Aliphatic side chains, charged groups and loop backbone lie side by side at this site on a bacterial MIP18 family-like domain-containing protein, so a binder has to displace water from nonpolar surface without leaving polar groups unpaired. All structures and effects described here were computed predictions and may not reflect real binding.

Target sequence: MEEKLMRALHEVLDPEYPVNVVDLGLVRGVAYDKGKARVRLTFTSLGCPCTEIIKEDIRNRLLQVEGVQEVEIEEVFEPWSAEDISPKGRLILLQLGVT

Starting antibody Fv: VH: QVQLPESGPRLVKPSETLSLTCSVSGESISNLLNLFTWIRQHPGKGLEWIGNINASGKTLYSPSLKTRLTISIDTSKNQFYLRLNSATAADTAVYYCARSLIILSPDGSDLTLKVVWGQGTTVTVSS VL: DIVMTQSPLSLPVTPGEPASISCRSSQSLEESEGLYVLDWYLQKPGQSPQLLIYLASTRASGVPDRFSGSGSGTYFTLKISRVEAEDVGVYYCMQKTSSGVTFGQGTKVEIK

Backbone model:
Amino acid sequence: MEEKLMRALHEVLDPEYPVNVVDLGLVRGVAYDKGKARVRLTFTSLGCPCTEIIKEDIRNRLLQVEGVQEVEIEEVFEPWSAEDISPKGRLILLQLGVT
Amino acid sequence: QVQLPESGPRLVKPSETLSLTCSVSGESISNLLNLFTWIRQHPGKGLEWIGNINASGKTLYSPSLKTRLTISIDTSKNQFYLRLNSATAADTAVYYCARSLIILSPDGSDLTLKVVWGQGTTVTVSS
Amino acid sequence: DIVMTQSPLSLPVTPGEPASISCRSSQSLEESEGLYVLDWYLQKPGQSPQLLIYLASTRASGVPDRFSGSGSGTYFTLKISRVEAEDVGVYYCMQKTSSGVTFGQGTKVEIK
């Protein structure tokens, strides 16, 4: 179940770049319990203040997963750095010219 | 099938501008995940990166060449270009253009990189 | 500037045997650039270069599984588990960062 949630999160893109929230290193954990999906999300410094857009997109996408009736997003105070970006995310950002 | 023929003068006189065109056939270059690159290879030597340009027109140049270098793109003609001013004999090389394209799976979990190089064109800088 | 140093520069091989090529950066790619990718190319005699490996370890489409890549930071390796005659040519590593692209000097693989 948690693996299914993580795959679904790969479809949720950053509002500014065609890089998903998992490859950007924003997702710090996911859990599932009896219809409730819980996502631990860190703050991003990569773009505009669009945290609420990302949360809504996550909620909407995960509600489409079979067995998910409720989505809870927990913002965590875990530092984010460019090293958290996955190799795939790095390739996309470099090709787009993002520093 | 994508092809990237390079074209332009094969002989350039010292101090003149080296100008090349890469014509992309078989696919539009307007996809935002394209990157277009110029590379050269001096006689008997390895590959040297010149610079690149993406579909939005953002450039990155080799530090050793950037004062003489302009790379540009015309998506309506499906072409990108190299201009290297003030040519010297040290600019004699085979010049390649290349296109890399990132393809994402529908669910975003997988990435494929497709790279195509042109056949190369020899440019000689000589009196 | 980041320098990519390949070893060996010349690699005579016997078909059927393994081969290994290394690529080392002059600076840690993880510490100095923030964002980096590492690719491997093969230039067969008389041909343009072709992509073998990208993202250090991912085989490009159509590349046989006898080719594998590994490494991170400052040290990367390309391995050929069983060399075939068609594998001759010059192998290049290439790194890309936000500041530019650097090729290794090349490793010439040829039949003994």

Heavy- and light-chain residues carry the prefixes H: and L: and are numbered sequentially along each chain; target residues have no prefix. Initially, H:I102, H:L111, L:V37 and L:L55 covered the helical patch around L91, I92 and L94. Each trial was built on and compared with the baseline, the best design up to that point.

In trial 1, the predicted binding outlook for L:Y36→T was negative. This CDR-L1 tyrosine had only grazed R90 and L94, and threonine made no lasting contact. The pose shifted, however, and hydrogen bonds from H:S100 to Q95 and from H:G108 to N20 disappeared, suggesting that the ring had supported the interface indirectly.

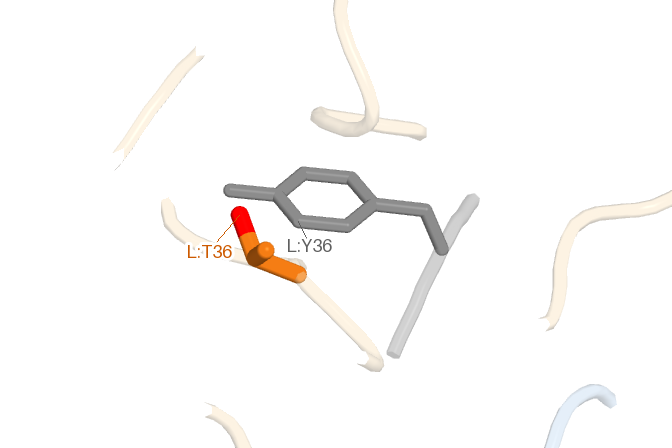
L:Y36→T, with the old binder overlaid on the new pose: old side chain gray, new orange, and no target residue (otherwise blue) near enough to draw. Each close-up shows one of several predicted models, with close polar atoms joined by dashes; the text goes by what most predictions agree on, which may be fewer bonds.

In trial 2, H:L35→V + L:V37→D sent predicted binding sharply downward. The leucine had rested against Q95 and the valine against L91 and L94; the variant could not be placed reliably. Burying a carboxylate among leucines was a plausible cost, although neither mutation was tested alone.

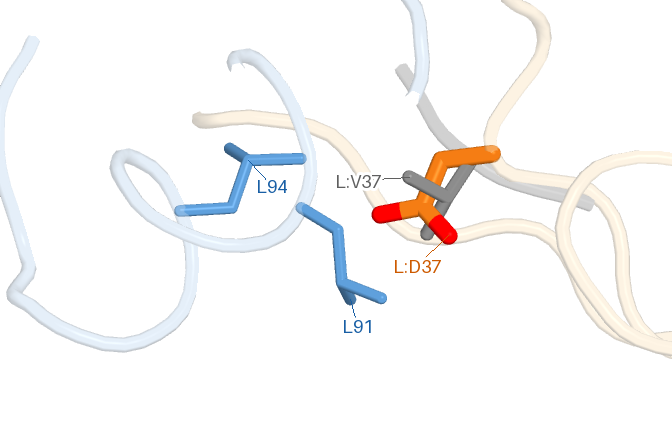
L:V37→D beside L91 and L94, with the variant overlaid on the earlier pose.

In trial 3, H:L32→R + H:G108→N + L:E31→F was predicted to be beneficial and became the baseline. In CDR-H3, asparagine kept glycine's backbone hydrogen bond to N20 and added packing against L13. The arginine only brushed P18 and L96, and the phenylalanine E83. The L13 contact was the clearest gain, but credit could not be apportioned.

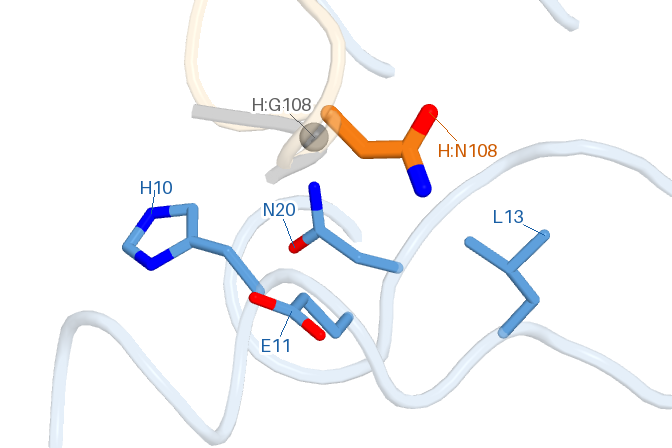
H:G108→N with H10, E11, L13 and N20.

In trial 4, H:N34→T had a positive computed outlook and was carried forward. This CDR-H1 residue merely exchanged a glancing contact with Q95 for one with L96, but the pose moved. H:L33 left Q95 and L96 for P18, and H:R32 gained hydrogen bonds to the D14 and P15 backbone. The benefit probably arose from this repositioning, which offered carbonyl acceptors to the guanidinium group.

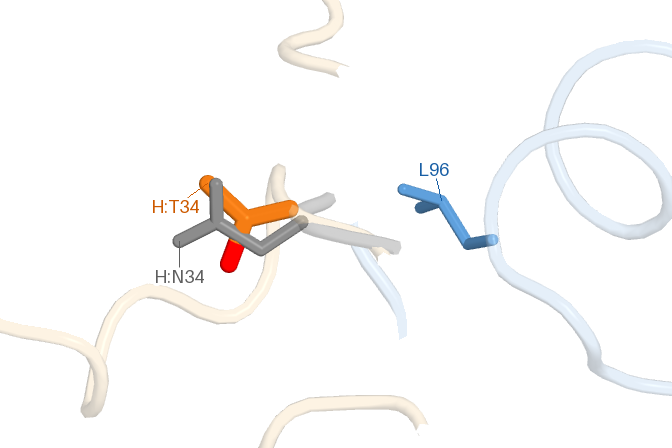
H:N34→T near L96, with the old binder overlaid on the new pose.

In trial 5, H:R32→N + H:N54→S + L:S98→D moved modelled binding steeply downward. The shorter H:N32 lost arginine's hydrogen bonds to the D14–E16 backbone, H:S54 in CDR-H2 lost the bond to the L96 backbone, and L:D98 in CDR-L3 scarcely reached T99, where serine had packed. Any of these losses could have contributed.

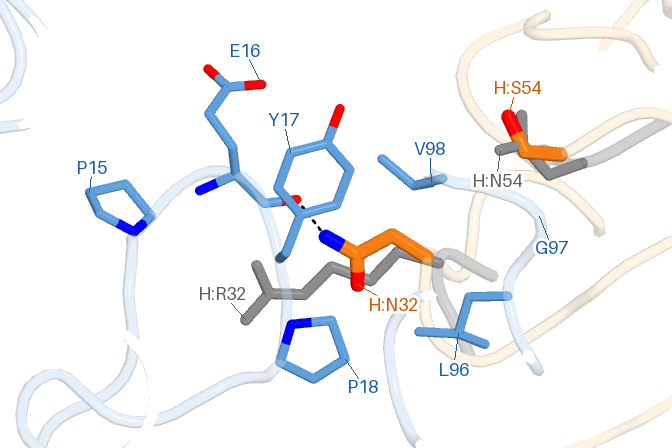
H:R32→N and H:N54→S with P15–P18 and L96–V98.

In trial 6, H:L60→N + H:L111→F was computed to benefit binding and joined the baseline. H:N60 in CDR-H2 hydrogen-bonded to the G97 backbone, whereas leucine had made no stable contact. In CDR-H3, the broader H:F111 retained L91 and I92 and extended to Q95. Either addition, or both, may have helped.

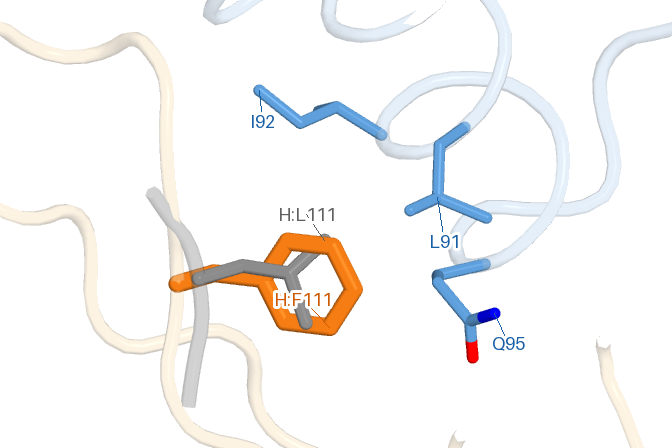
H:L111→F with L91, I92 and Q95.

In trial 7, the reversions H:N108→G + H:F111→L + L:F31→E gave a strongly negative predicted outlook. Glycine traded contacts with H10, L13 and N20 for a backbone bond to K88, and leucine held only L91. L:F31 had by then settled against R90, L91 and L94, of which glutamate kept only L94. The salt bridge between H:D110 and K88 also broke, consistent with a general loosening.

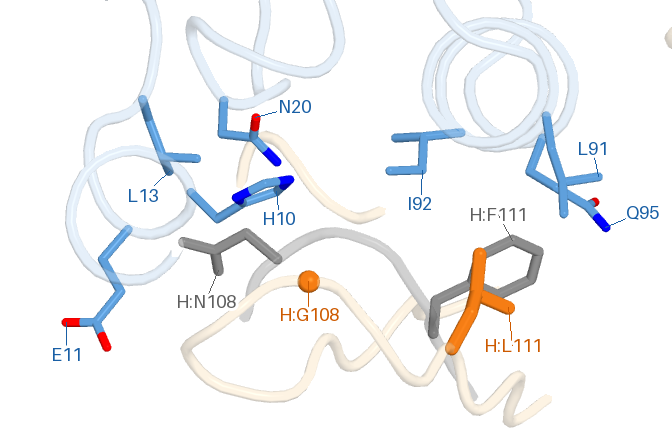
H:N108→G and H:F111→L with H10, L13, N20, L91, I92 and Q95.

In trial 8, H:L33→K + L:L55→V + L:T97→Y moved predicted binding in neither direction and was not retained. Lysine packed against P18 as leucine had, presumably through its methylenes. Valine drew back from L91, and tyrosine, like threonine, only skimmed L94. New contacts elsewhere with G97 and V98 may have offset the reduced packing at L91 and T99.

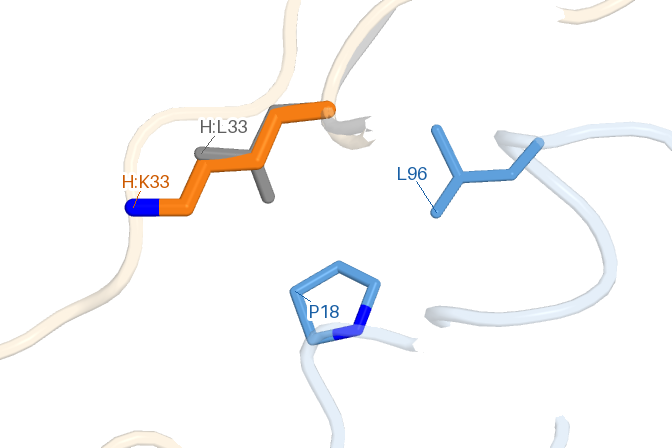
H:L33→K with P18 and L96.

In trial 9, H:N108→G + H:S109→R was predicted to be detrimental. Glycine preserved the backbone bond to N20 but gave up H10 and L13. Arginine replaced serine's hydrogen bonds to N20 and D23 with a backbone bond to K88, bringing like charges together. Both lost contacts and repulsion were plausible causes.

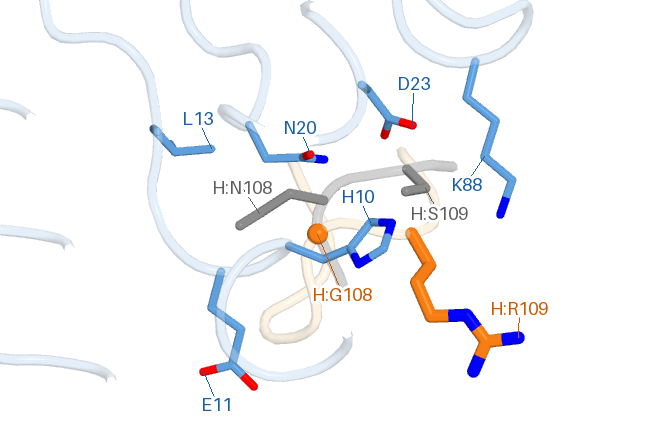
H:N108→G and H:S109→R with H10, L13, N20, D23 and K88.

In trial 10, the modelled outlook for L:S32→Y was neutral, and the baseline stood. Tyrosine maintained this CDR-L1 position's contact with P87 and also reached K88, but the added surface apparently contributed little.

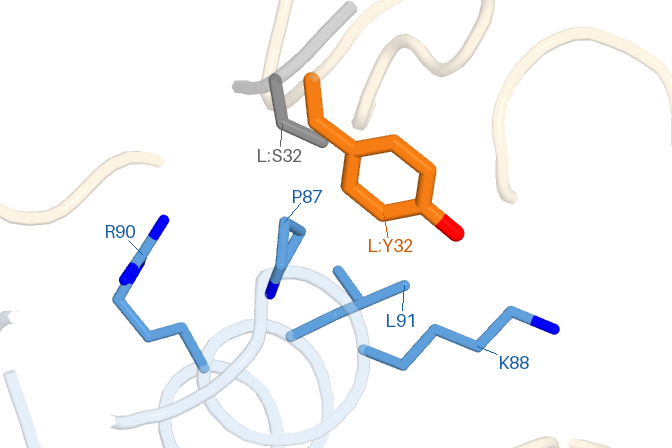
L:S32→Y with P87, K88, R90 and L91.

In trial 11, H:S109→Q left predicted binding about level and was not adopted. Glutamine still hydrogen-bonded to D23, and exchanged the bond to N20 for packing against H10, D23 and K88. The position seemed to accept uncharged polar side chains of different lengths.

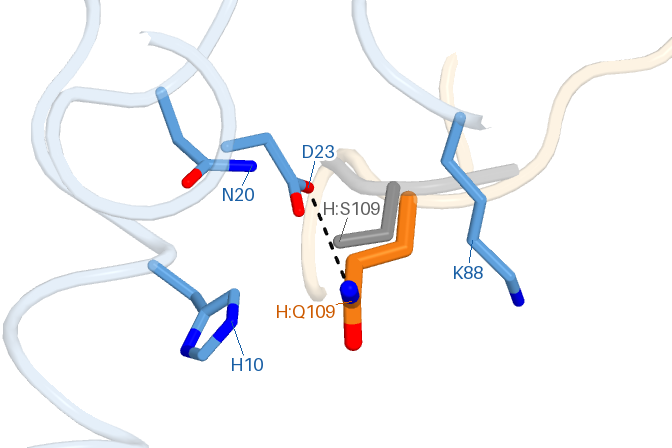
H:S109→Q with H10, N20, D23 and K88.

In trial 12, H:N54→S + L:F31→W was computed to be neutral, leaving the baseline unchanged. Serine again lost the bond to the L96 backbone. Tryptophan preserved phenylalanine's contacts, packed against P87 and hydrogen-bonded to its backbone. The effects could have cancelled, or each could have been small.

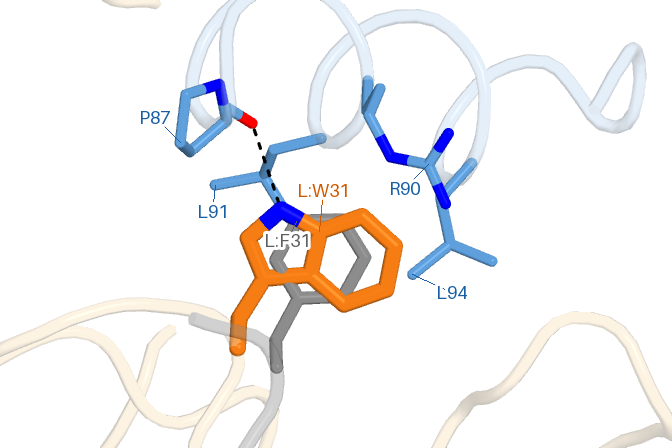
L:F31→W with P87, R90, L91 and L94.

In trial 13, H:R32→G + H:N108→G had a strongly negative expected outlook. Without side chains, these positions lost their hydrogen bonds to D14–E16, H10 and N20 and made only faint contact. Interactions elsewhere with D23, I92 and L96 also lapsed, perhaps because the loops had become less anchored and more flexible.

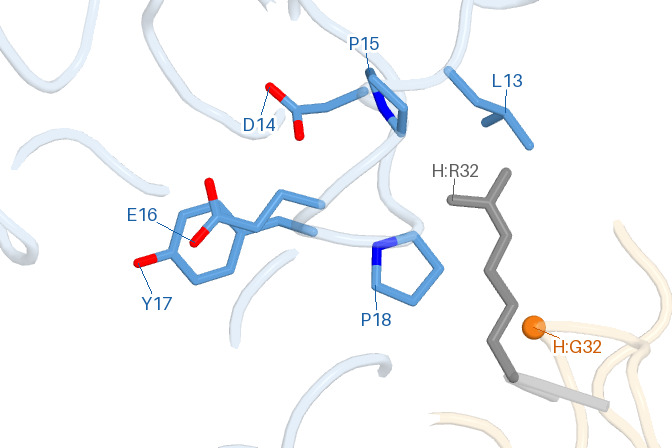
H:R32→G beside the L13–P18 loop.

In trial 14, the predicted direction for H:N108→G + L:K96→R was downward. Glycine again forfeited H10 and L13. In CDR-L3, arginine kept lysine's hydrogen bond to Q95 but not its packing against L94, so conserving the charge did not conserve every contact. The share of each mutation remained unresolved.

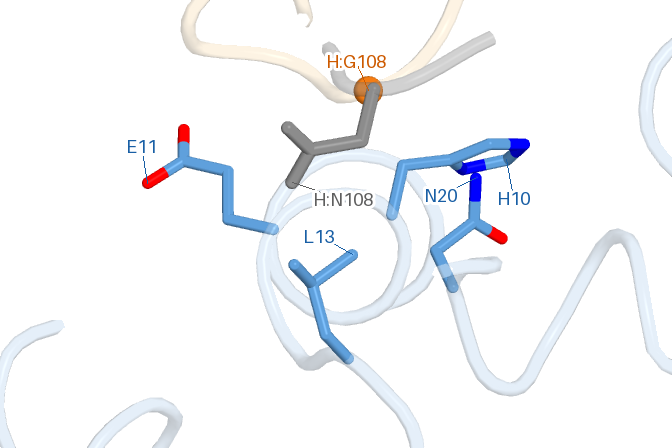
H:N108→G with H10, E11, L13 and N20.

In trial 15, H:R32→I + H:D107→H + H:N108→K was modelled as highly detrimental. Isoleucine still touched P18 but had no side-chain donor for the neighbouring backbone. Lysine lost asparagine's contacts and only grazed K88, while H:H107 was as peripheral as the aspartate before it. The K88 salt bridge also disappeared, and the combined polar losses probably explained the decline.

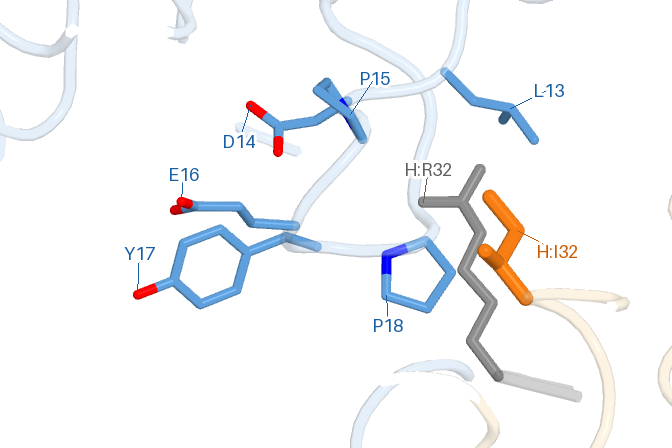
H:R32→I beside the L13–P18 loop.

In trial 16, L:F31→W alone had a neutral predicted outlook and was not kept. The indole again added packing and a hydrogen bond at P87, while L:V37 lost contact with L94 and L:K96 its bond to Q95. Taken with trial 12, this suggested that H:N54→S cost little and that the decline in trial 5 owed more to the other mutations.

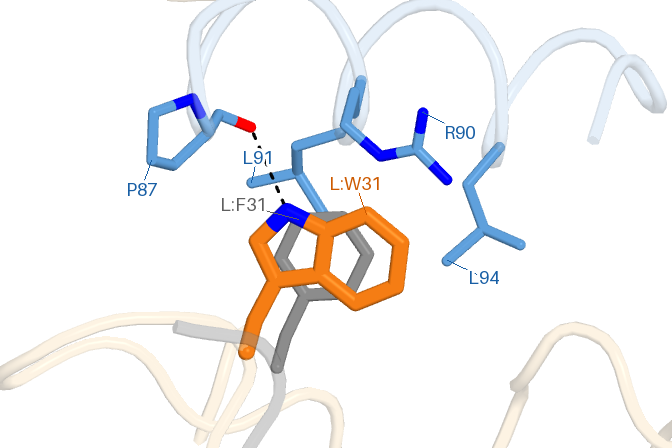
L:F31→W as a single mutation, with P87, R90, L91 and L94.

The best design overall came from trial 6 and carried H:L32→R + H:N34→T + H:L60→N + H:G108→N + H:L111→F + L:E31→F. It was predicted to bind far better than the starting Fv, and its interface was modelled with confidence.

Final Fv: VH: QVQLPESGPRLVKPSETLSLTCSVSGESISNRLTLFTWIRQHPGKGLEWIGNINASGKTNYSPSLKTRLTISIDTSKNQFYLRLNSATAADTAVYYCARSLIILSPDNSDFTLKVVWGQGTTVTVSS VL: DIVMTQSPLSLPVTPGEPASISCRSSQSLEFSEGLYVLDWYLQKPGQSPQLLIYLASTRASGVPDRFSGSGSGTYFTLKISRVEAEDVGVYYCMQKTSSGVTFGQGTKVEIK

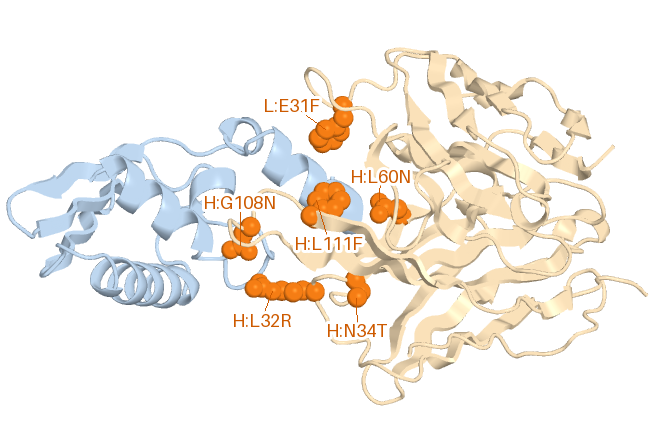
The final complex, with the target pale blue, the binder pale orange and side chains differing from the start as orange spheres.

Overall, the predictions favored nonpolar cover for the helical patch at L91, I92 and L94, supplied by aromatic rings at H:111 and L:31 (phenylalanine or tryptophan at the latter) and by aliphatic residues such as H:L104 and L:V37. Around it they favored hydrogen-bond donors: arginine at H:32 for the D14–E16 backbone, asparagine at H:108 for H10 and at H:60 for G97, and serine or glutamine at H:109 for D23. H:D110 supplied a countercharge for K88. Threonine at H:34, the only gain isolated by a single mutation, appeared to act through the pose.

Disfavored designs replaced H:R32 or H:N108, put carboxylates beside the leucine patch, or brought a positive charge next to K88, although all of these were tested only in combinations. The predictions also disfavored trading the L:Y36 ring for threonine despite its slight direct contact, and extra bulk near P87 earned nothing.